User: The target is an AraC family ligand binding domain-containing protein from Streptomyces.

Target sequence: MEQALWTRARLGRCGPSLDLLTARFDKHVYSPHAHDEFTVGVCVGGSEVIDYRGGHIRTGPGSIVVLAPDEVHTGGPGNATDGYAYRALYADTTLLTEGTLGGLPHFREPLIDDPELAAAILSTHTELSACPDPLETESR

Starting antibody Fv, numbered sequentially along each chain: VH: QVQLQQPGAELVMPGASVKLSCKASGYKVTDRATHWVKQRPGEGLEWIGEIYAMLDYTNDNQKFKGKATLTVDKSSSTAYMQLSSLTSEDSAVYYCARTAYYRYGGSLMDYWGQGTSVTVSS VL: DIQMTQSPSSLSASLGGKVTITCKASQDIIDNLAWYQHKPGKGPRLLIHYASKLAPGIPSRFSGSGSGRDYSFSISNLEPVDIATYYCLQNESPPTFGAGTKLELK

The structures and the changes in binding are all predictions, not measurements.

With H: and L: marking the antibody's heavy and light chains, and target residues left unprefixed, what does H:A100->T/H:R103->D do?

Reply: The modelled interaction gets much weaker. Both positions are in CDR-H3, where H:A100 grazes the target's D113 and H:R103 forms a salt bridge with E109. The mutant has no reliable bound structure. Aspartate would put a negative charge near E109, so repulsion is plausible, but the bulkier threonine may also contribute. The starting design remains the current lead.

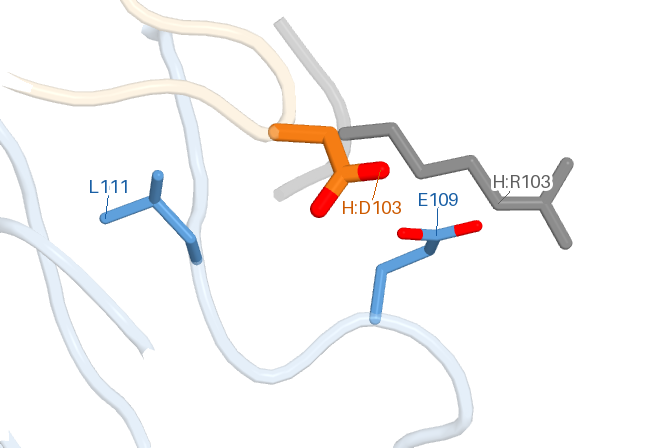
H:R103->D is overlaid on the starting pose near E109 and L111, with the old side chain gray, the new one orange and target residues blue. These views use one predicted model apiece and draw its polar contacts as dashes; the description keeps to bonds found in a majority of the models.

User: What about L:I30->M/L:N32->S in CDR-L1?

Reply: This mutant is about as likely to bind as before, by the model. L:I30 only brushes H56 and R58, whereas the longer methionine packs against H56. Meanwhile, the shorter serine gives up most of the contact L:N32 has with R58. Elsewhere, H:Y104 gains packing against I57 and P110, and L:E92 against R58. The gains and losses may offset each other, and neither swap is kept.

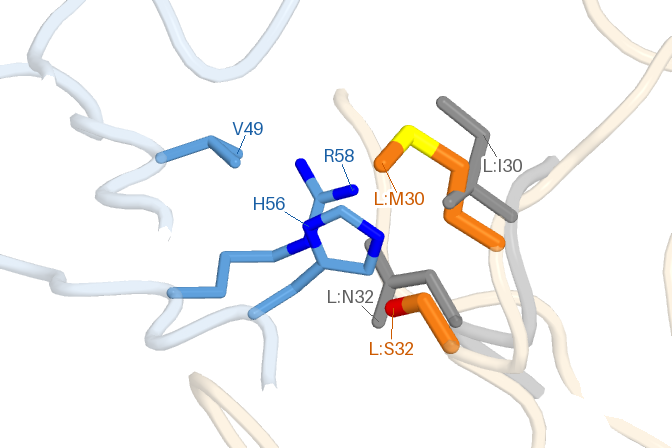
L:I30->M/L:N32->S is shown with the target's V49, H56 and R58.

User: How does H:R32->N/H:Y101->L fare?

Reply: It is expected to be a far weaker binder. In the current lead, H:R32 of CDR-H1 makes a salt bridge with D113 and rests against P115. H:Y101 of CDR-H3 lies against G60, P61, S63 and D113, hydrogen bonds to the backbone of P61, and uses its own backbone to bond to D113. The mutant cannot be placed with confidence. Asparagine lacks the charge and leucine lacks the ring and hydroxyl, so either loss could be responsible.

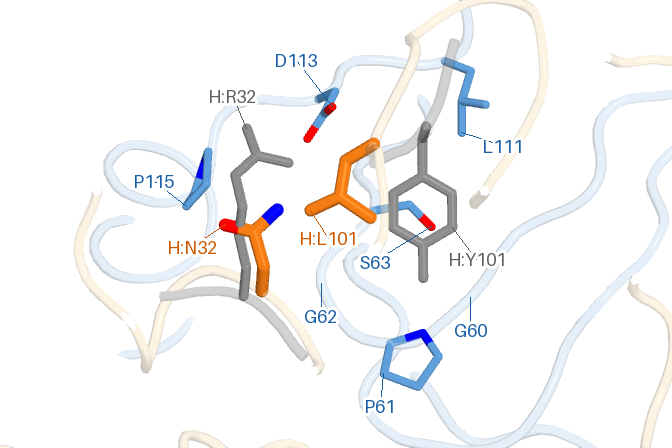
H:R32->N/H:Y101->L is overlaid on the earlier pose near the target's P61, S63, D113 and P115.

User: And H:G105->D in CDR-H3?

Reply: The modelled interaction gets much stronger, and this mutant becomes the current lead. The residue's own contacts do not explain it: glycine skims R58 and L111, and aspartate only skims R58.

The larger changes are in its neighbors. H:R103 gives up its salt bridge with E109 and hydrogen bonds to the backbone of the target's Y52 and H56, while the backbone of H:Y104 also bonds to H56. L:N32 loses its packing against R58. Replacing a flexible glycine may favor a loop shape that fits along this target strand.

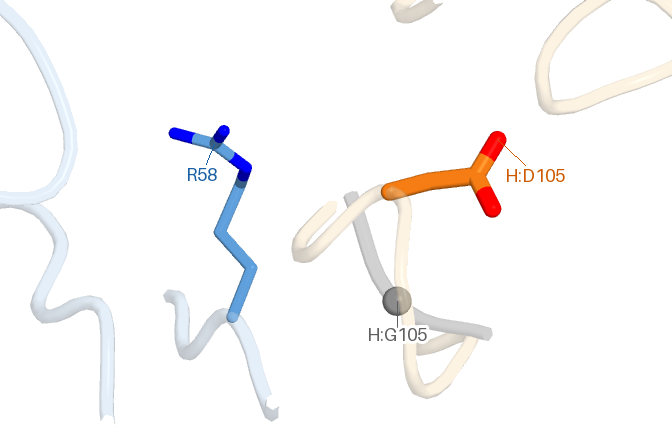
H:G105->D is shown beside the target's R58, with the old binder overlaid on the new pose.

User: With H:D105 in place, what happens with L:E92->D?

Reply: Binding becomes much less likely, by the model. This CDR-L3 glutamate now has only marginal contact with R58, G78 and N79. Aspartate packs against N79, and the backbone of L:I29 gains a bond to R58. The heavy chain shifts too: H:Y101 gains a bond to the G60 backbone but loses packing against P61 and G62, and H:R103 trades its bond to the target's Y52 for the E109 salt bridge. Shortening one side chain by a carbon seems to disturb contacts well beyond it, so the glutamate stays.

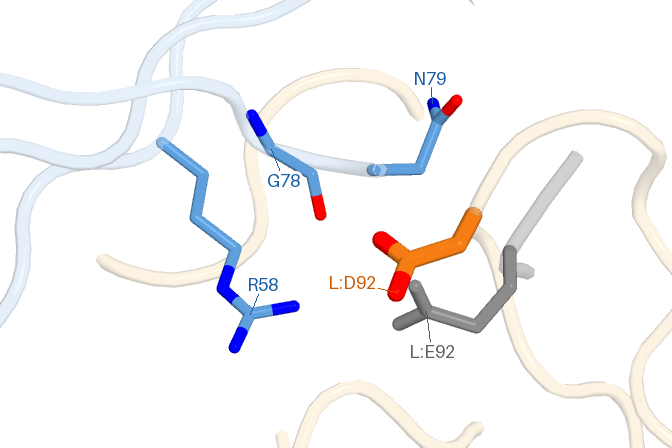
L:E92->D is shown with the target's R58, G78 and N79.

User: What comes of H:D31->N/H:Y52->L?

Reply: The mutant is expected to be a stronger binder and takes over as the current lead. In CDR-H1, asparagine keeps the aspartate's packing against P115 and adds a hydrogen bond to E116, which H:K28 now contacts as well. A neutral amide probably suits this acidic spot on the helix better than a carboxylate. In CDR-H2, tyrosine covers P61 and G62, while leucine retains only P61. Since the swaps come together, neither can be given the credit alone.

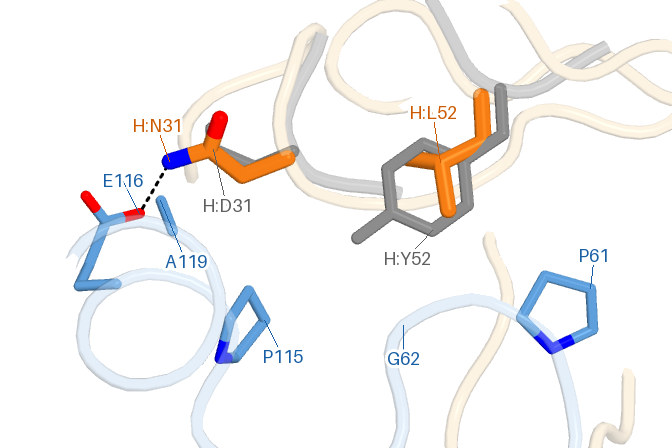
H:D31->N/H:Y52->L is shown with the target's P61, G62, P115, E116 and A119.

User: How does H:Y57->F/L:E92->F compare with that?

Reply: The modelled interaction gets weaker, and the pair is dropped. Locally, little changes. Phenylalanine at H:57 in CDR-H2 sits against G45 and P61 as tyrosine does, and L:92 stays on the fringe of R58, G78 and N79. Farther away, H:N31 loses P115, and H:Y101 loses its P61 packing and its backbone bond to D113. Those losses may outweigh the restored salt bridge from H:R103 to E109 and new packing of H:Y104 against G55 and I57.

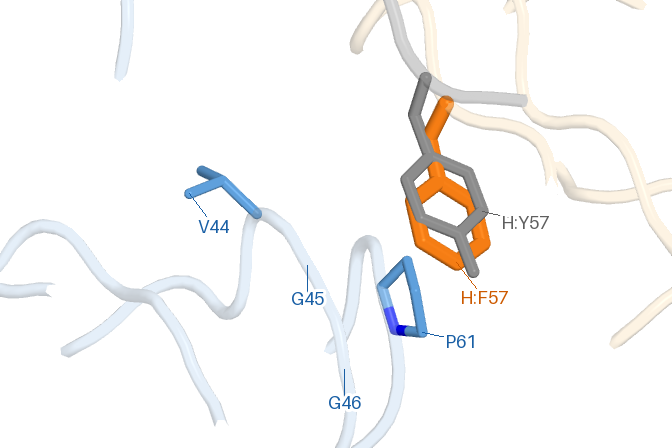
H:Y57->F is shown with the target's V44, G45, G46 and P61.

User: What does H:L55->R do?

Reply: It makes the antibody far less likely to bind, by the model. H:L55 in CDR-H2 nestles against V44 and P61, both nonpolar, and with arginine no dependable complex emerges. Because this is a single swap, the effect belongs to this position. A long, charged side chain probably fits poorly on a hydrophobic patch that suits leucine.

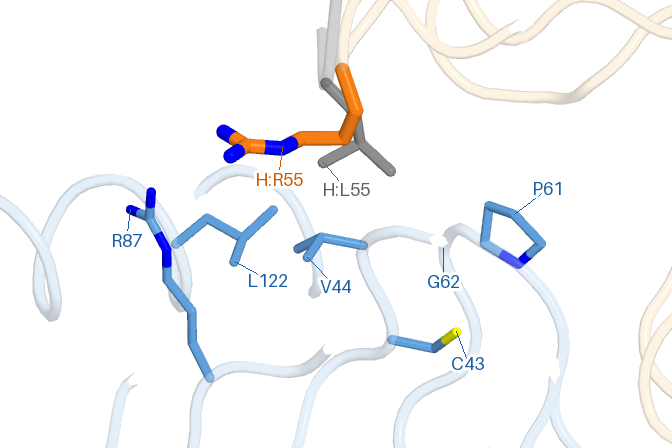
H:L55->R is shown among the target's C43, V44, P61, G62, R87 and L122.

User: And the combination H:K28->H/H:L55->R?

Reply: This too is expected to be a much weaker binder than the current lead. It replaces the CDR-H1 lysine that lies against E116 as well as the leucine on V44 and P61, and its placement on the target is uncertain. The arginine alone is enough for a large drop, so histidine evidently fails to rescue it, although its own effect is unknown.

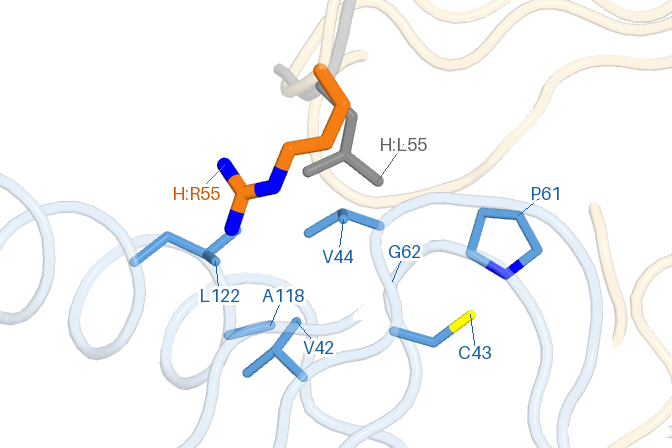
H:L55->R is overlaid on the earlier pose near the target's V44, P61, A118 and L122.

User: What is the result of H:K28->Q/H:R32->L?

Reply: The modelled interaction weakens sharply. Two positive charges leave CDR-H1: H:K28 beside E116, and H:R32, which pairs with D113 and touches P115. There is no trustworthy structure from which to read new contacts. Both mutants that replace H:R32 fare badly, which suggests its salt bridge matters, but each carries a second swap.

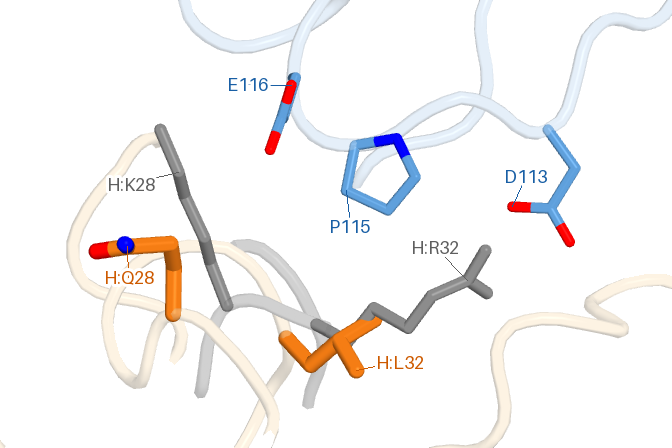
H:K28->Q/H:R32->L is shown with the target's D113, P115 and E116.

User: How about H:A100->P/H:Y101->H?

Reply: By the model, this mutant is much less likely to bind. H:A100 hardly reaches D113, but H:Y101 packs against P61, G62, S63 and D113 and hydrogen bonds to P61 and D113. The mutant has no convincing bound arrangement. Histidine may be too short to span the same surface, and proline could distort the neighboring backbone that bonds to D113.

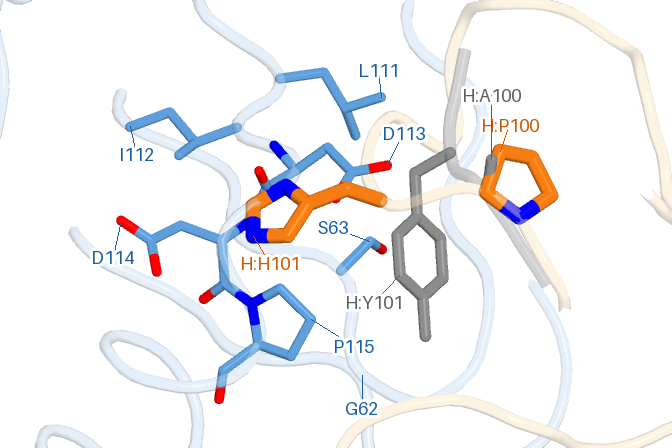
H:A100->P/H:Y101->H is overlaid on the earlier pose near the target's G62, S63, L111 and D113.

User: What happens with H:Y101->N/H:Y104->S?

Reply: A far weaker binder is expected. Besides the H:Y101 contacts around P61 and D113, this puts those of H:Y104 at stake: it leans on H56, and its backbone bonds to H56 and R58. Where the mutant would sit is unclear. Small polar residues can still make backbone bonds in principle, so the loss of one or both aromatic rings is a plausible cause.

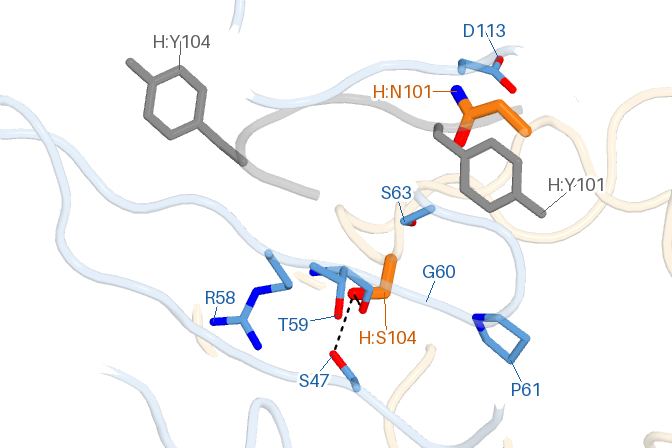
H:Y101->N/H:Y104->S is shown with the target's R58, G60, P61, S63 and D113.

User: And H:Y57->H/H:R103->P?

Reply: The modelled interaction gets weaker. Histidine at H:57 keeps P61 but loses G45. H:R103 bonds to the backbone of the target's Y52 and H56, packs against I57 and P110, and pairs backbone to backbone with R58, whereas proline only rests against E109. Proline has neither a backbone NH nor side-chain donors, which may explain the missing bonds. H:G106 picks up a backbone bond with R58, but H:Y104 loses its own, and H:N31 slips off P115.

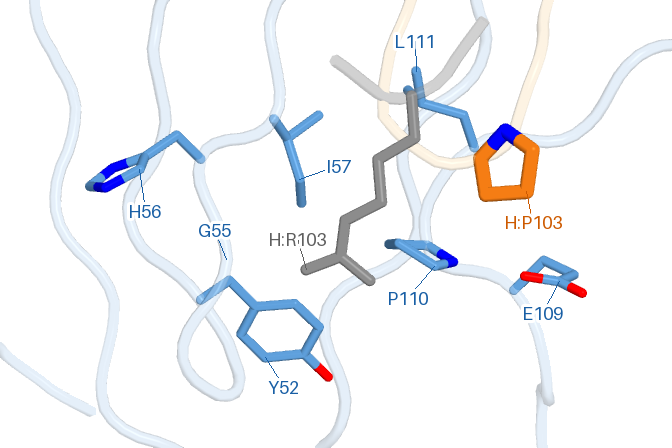
H:R103->P is shown with the target's Y52, H56, I57, E109 and P110.

User: What does H:L55->I/H:Y101->R give?

Reply: It gives a mutant that is far less likely to bind, by the model, with no reliable contacts to inspect. Isoleucine keeps the hydrophobic character that leucine offers V44 and P61, although it branches differently. Arginine is the more drastic change, putting a flexible, charged chain where tyrosine lies across P61, G62 and S63. It is the likelier culprit, even with acidic D113 nearby, but the pair cannot settle that.

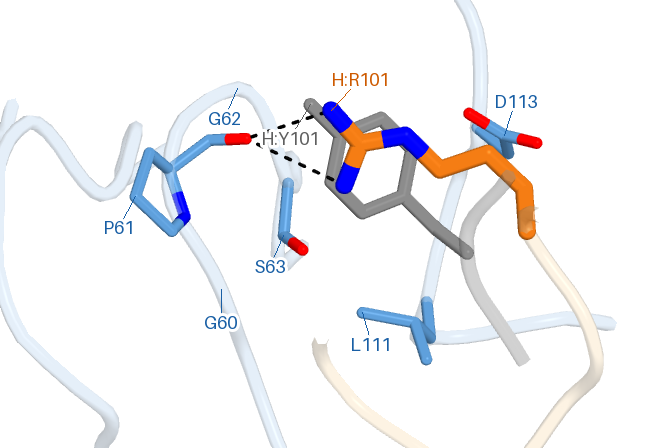
H:Y101->R is shown with the target's G60, P61, G62, S63, L111 and D113.

User: How does H:R103->Y/H:Y104->K turn out?

Reply: It is expected to be a weaker binder. Tyrosine at H:103 preserves the packing against I57 and P110 and the backbone pairing with R58, but not the arginine's bonds to the target's Y52 and H56. Lysine at H:104 makes only glancing contact with H56 and R58, without the earlier packing and backbone bonds. Both swaps appear to loosen the loop's hold on this strand.

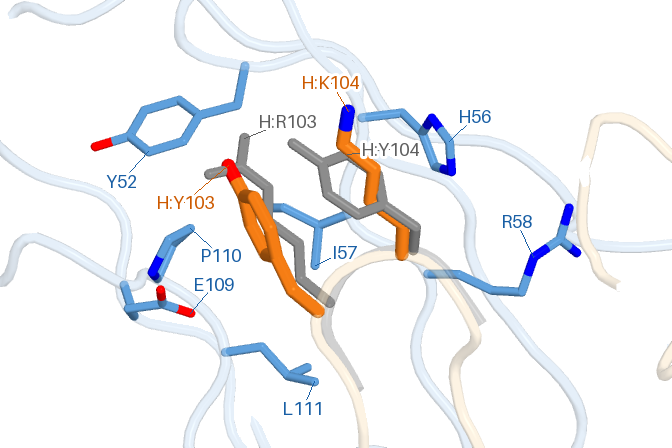
H:R103->Y/H:Y104->K is shown with the target's Y52, H56, I57, R58 and P110.

User: What about H:Y104->Q/H:G106->A?

Reply: The modelled interaction becomes far weaker. Glutamine removes the ring that lies against H56, and alanine adds a methyl group where H:G106 just brushes R58 and T59. The mutant cannot be positioned reliably, so the cause is uncertain. Lost packing could matter, as could a backbone shape that only glycine adopts easily. The current lead stands.

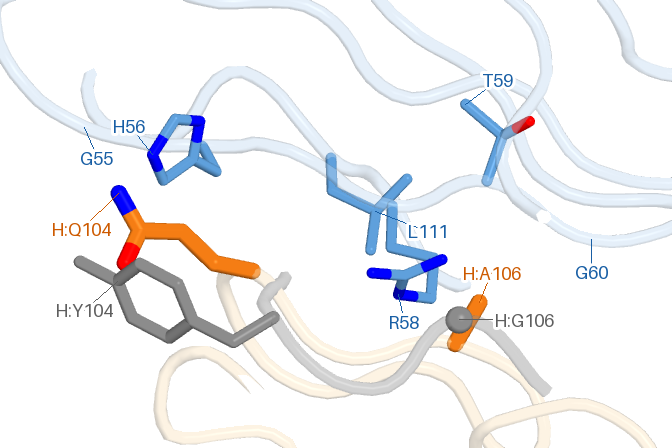
H:Y104->Q/H:G106->A is shown with the target's G55, H56, R58, T59 and G60.

User: Which design comes out best overall, and what does this target want from a binder?

Reply: The best carries H:D31->N/H:Y52->L/H:G105->D, with the light chain unchanged. It is expected to be a much stronger binder than the starting design, and its interface is predicted with confidence.

Final sequence: VH: QVQLQQPGAELVMPGASVKLSCKASGYKVTNRATHWVKQRPGEGLEWIGEILAMLDYTNDNQKFKGKATLTVDKSSSTAYMQLSSLTSEDSAVYYCARTAYYRYDGSLMDYWGQGTSVTVSS VL: DIQMTQSPSSLSASLGGKVTITCKASQDIIDNLAWYQHKPGKGPRLLIHYASKLAPGIPSRFSGSGSGRDYSFSISNLEPVDIATYYCLQNESPPTFGAGTKLELK

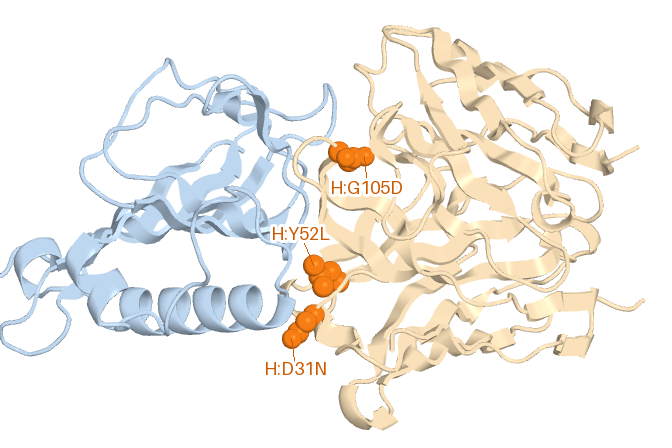
The whole complex is shown with the target pale blue, the binder pale orange and the side chains that differ from the start as orange spheres.

The predictions favor a heavy chain that holds three neighboring areas. Around the target's P61, they favor uncharged packing residues: leucines at H:52 and H:55 and tyrosines at H:57 and H:101, with H:M54 resting on A119 nearby. At D113, P115 and E116, they favor a positive arginine at H:32 and a neutral hydrogen-bonding asparagine at H:31, with H:K28 alongside. Along the strand from H56 to R58, they favor H:R103 and H:Y104, which combine packing with backbone hydrogen bonds and seem to be helped into place by aspartate at H:105. The light chain adds L:Y50 against H56 and a bond from L:S93 to D82.

Single swaps argue against arginine at H:55, aspartate at L:92 and a return to glycine at H:105. Paired swaps, less decisively, argue against replacing H:R32, H:Y57, H:Y101, H:R103 or H:Y104. A salt bridge to E109 does not appear worth pursuing at the expense of the other contacts. Residues with little direct contact also deserve care, since swaps at H:105 and L:92 both change predicted binding greatly.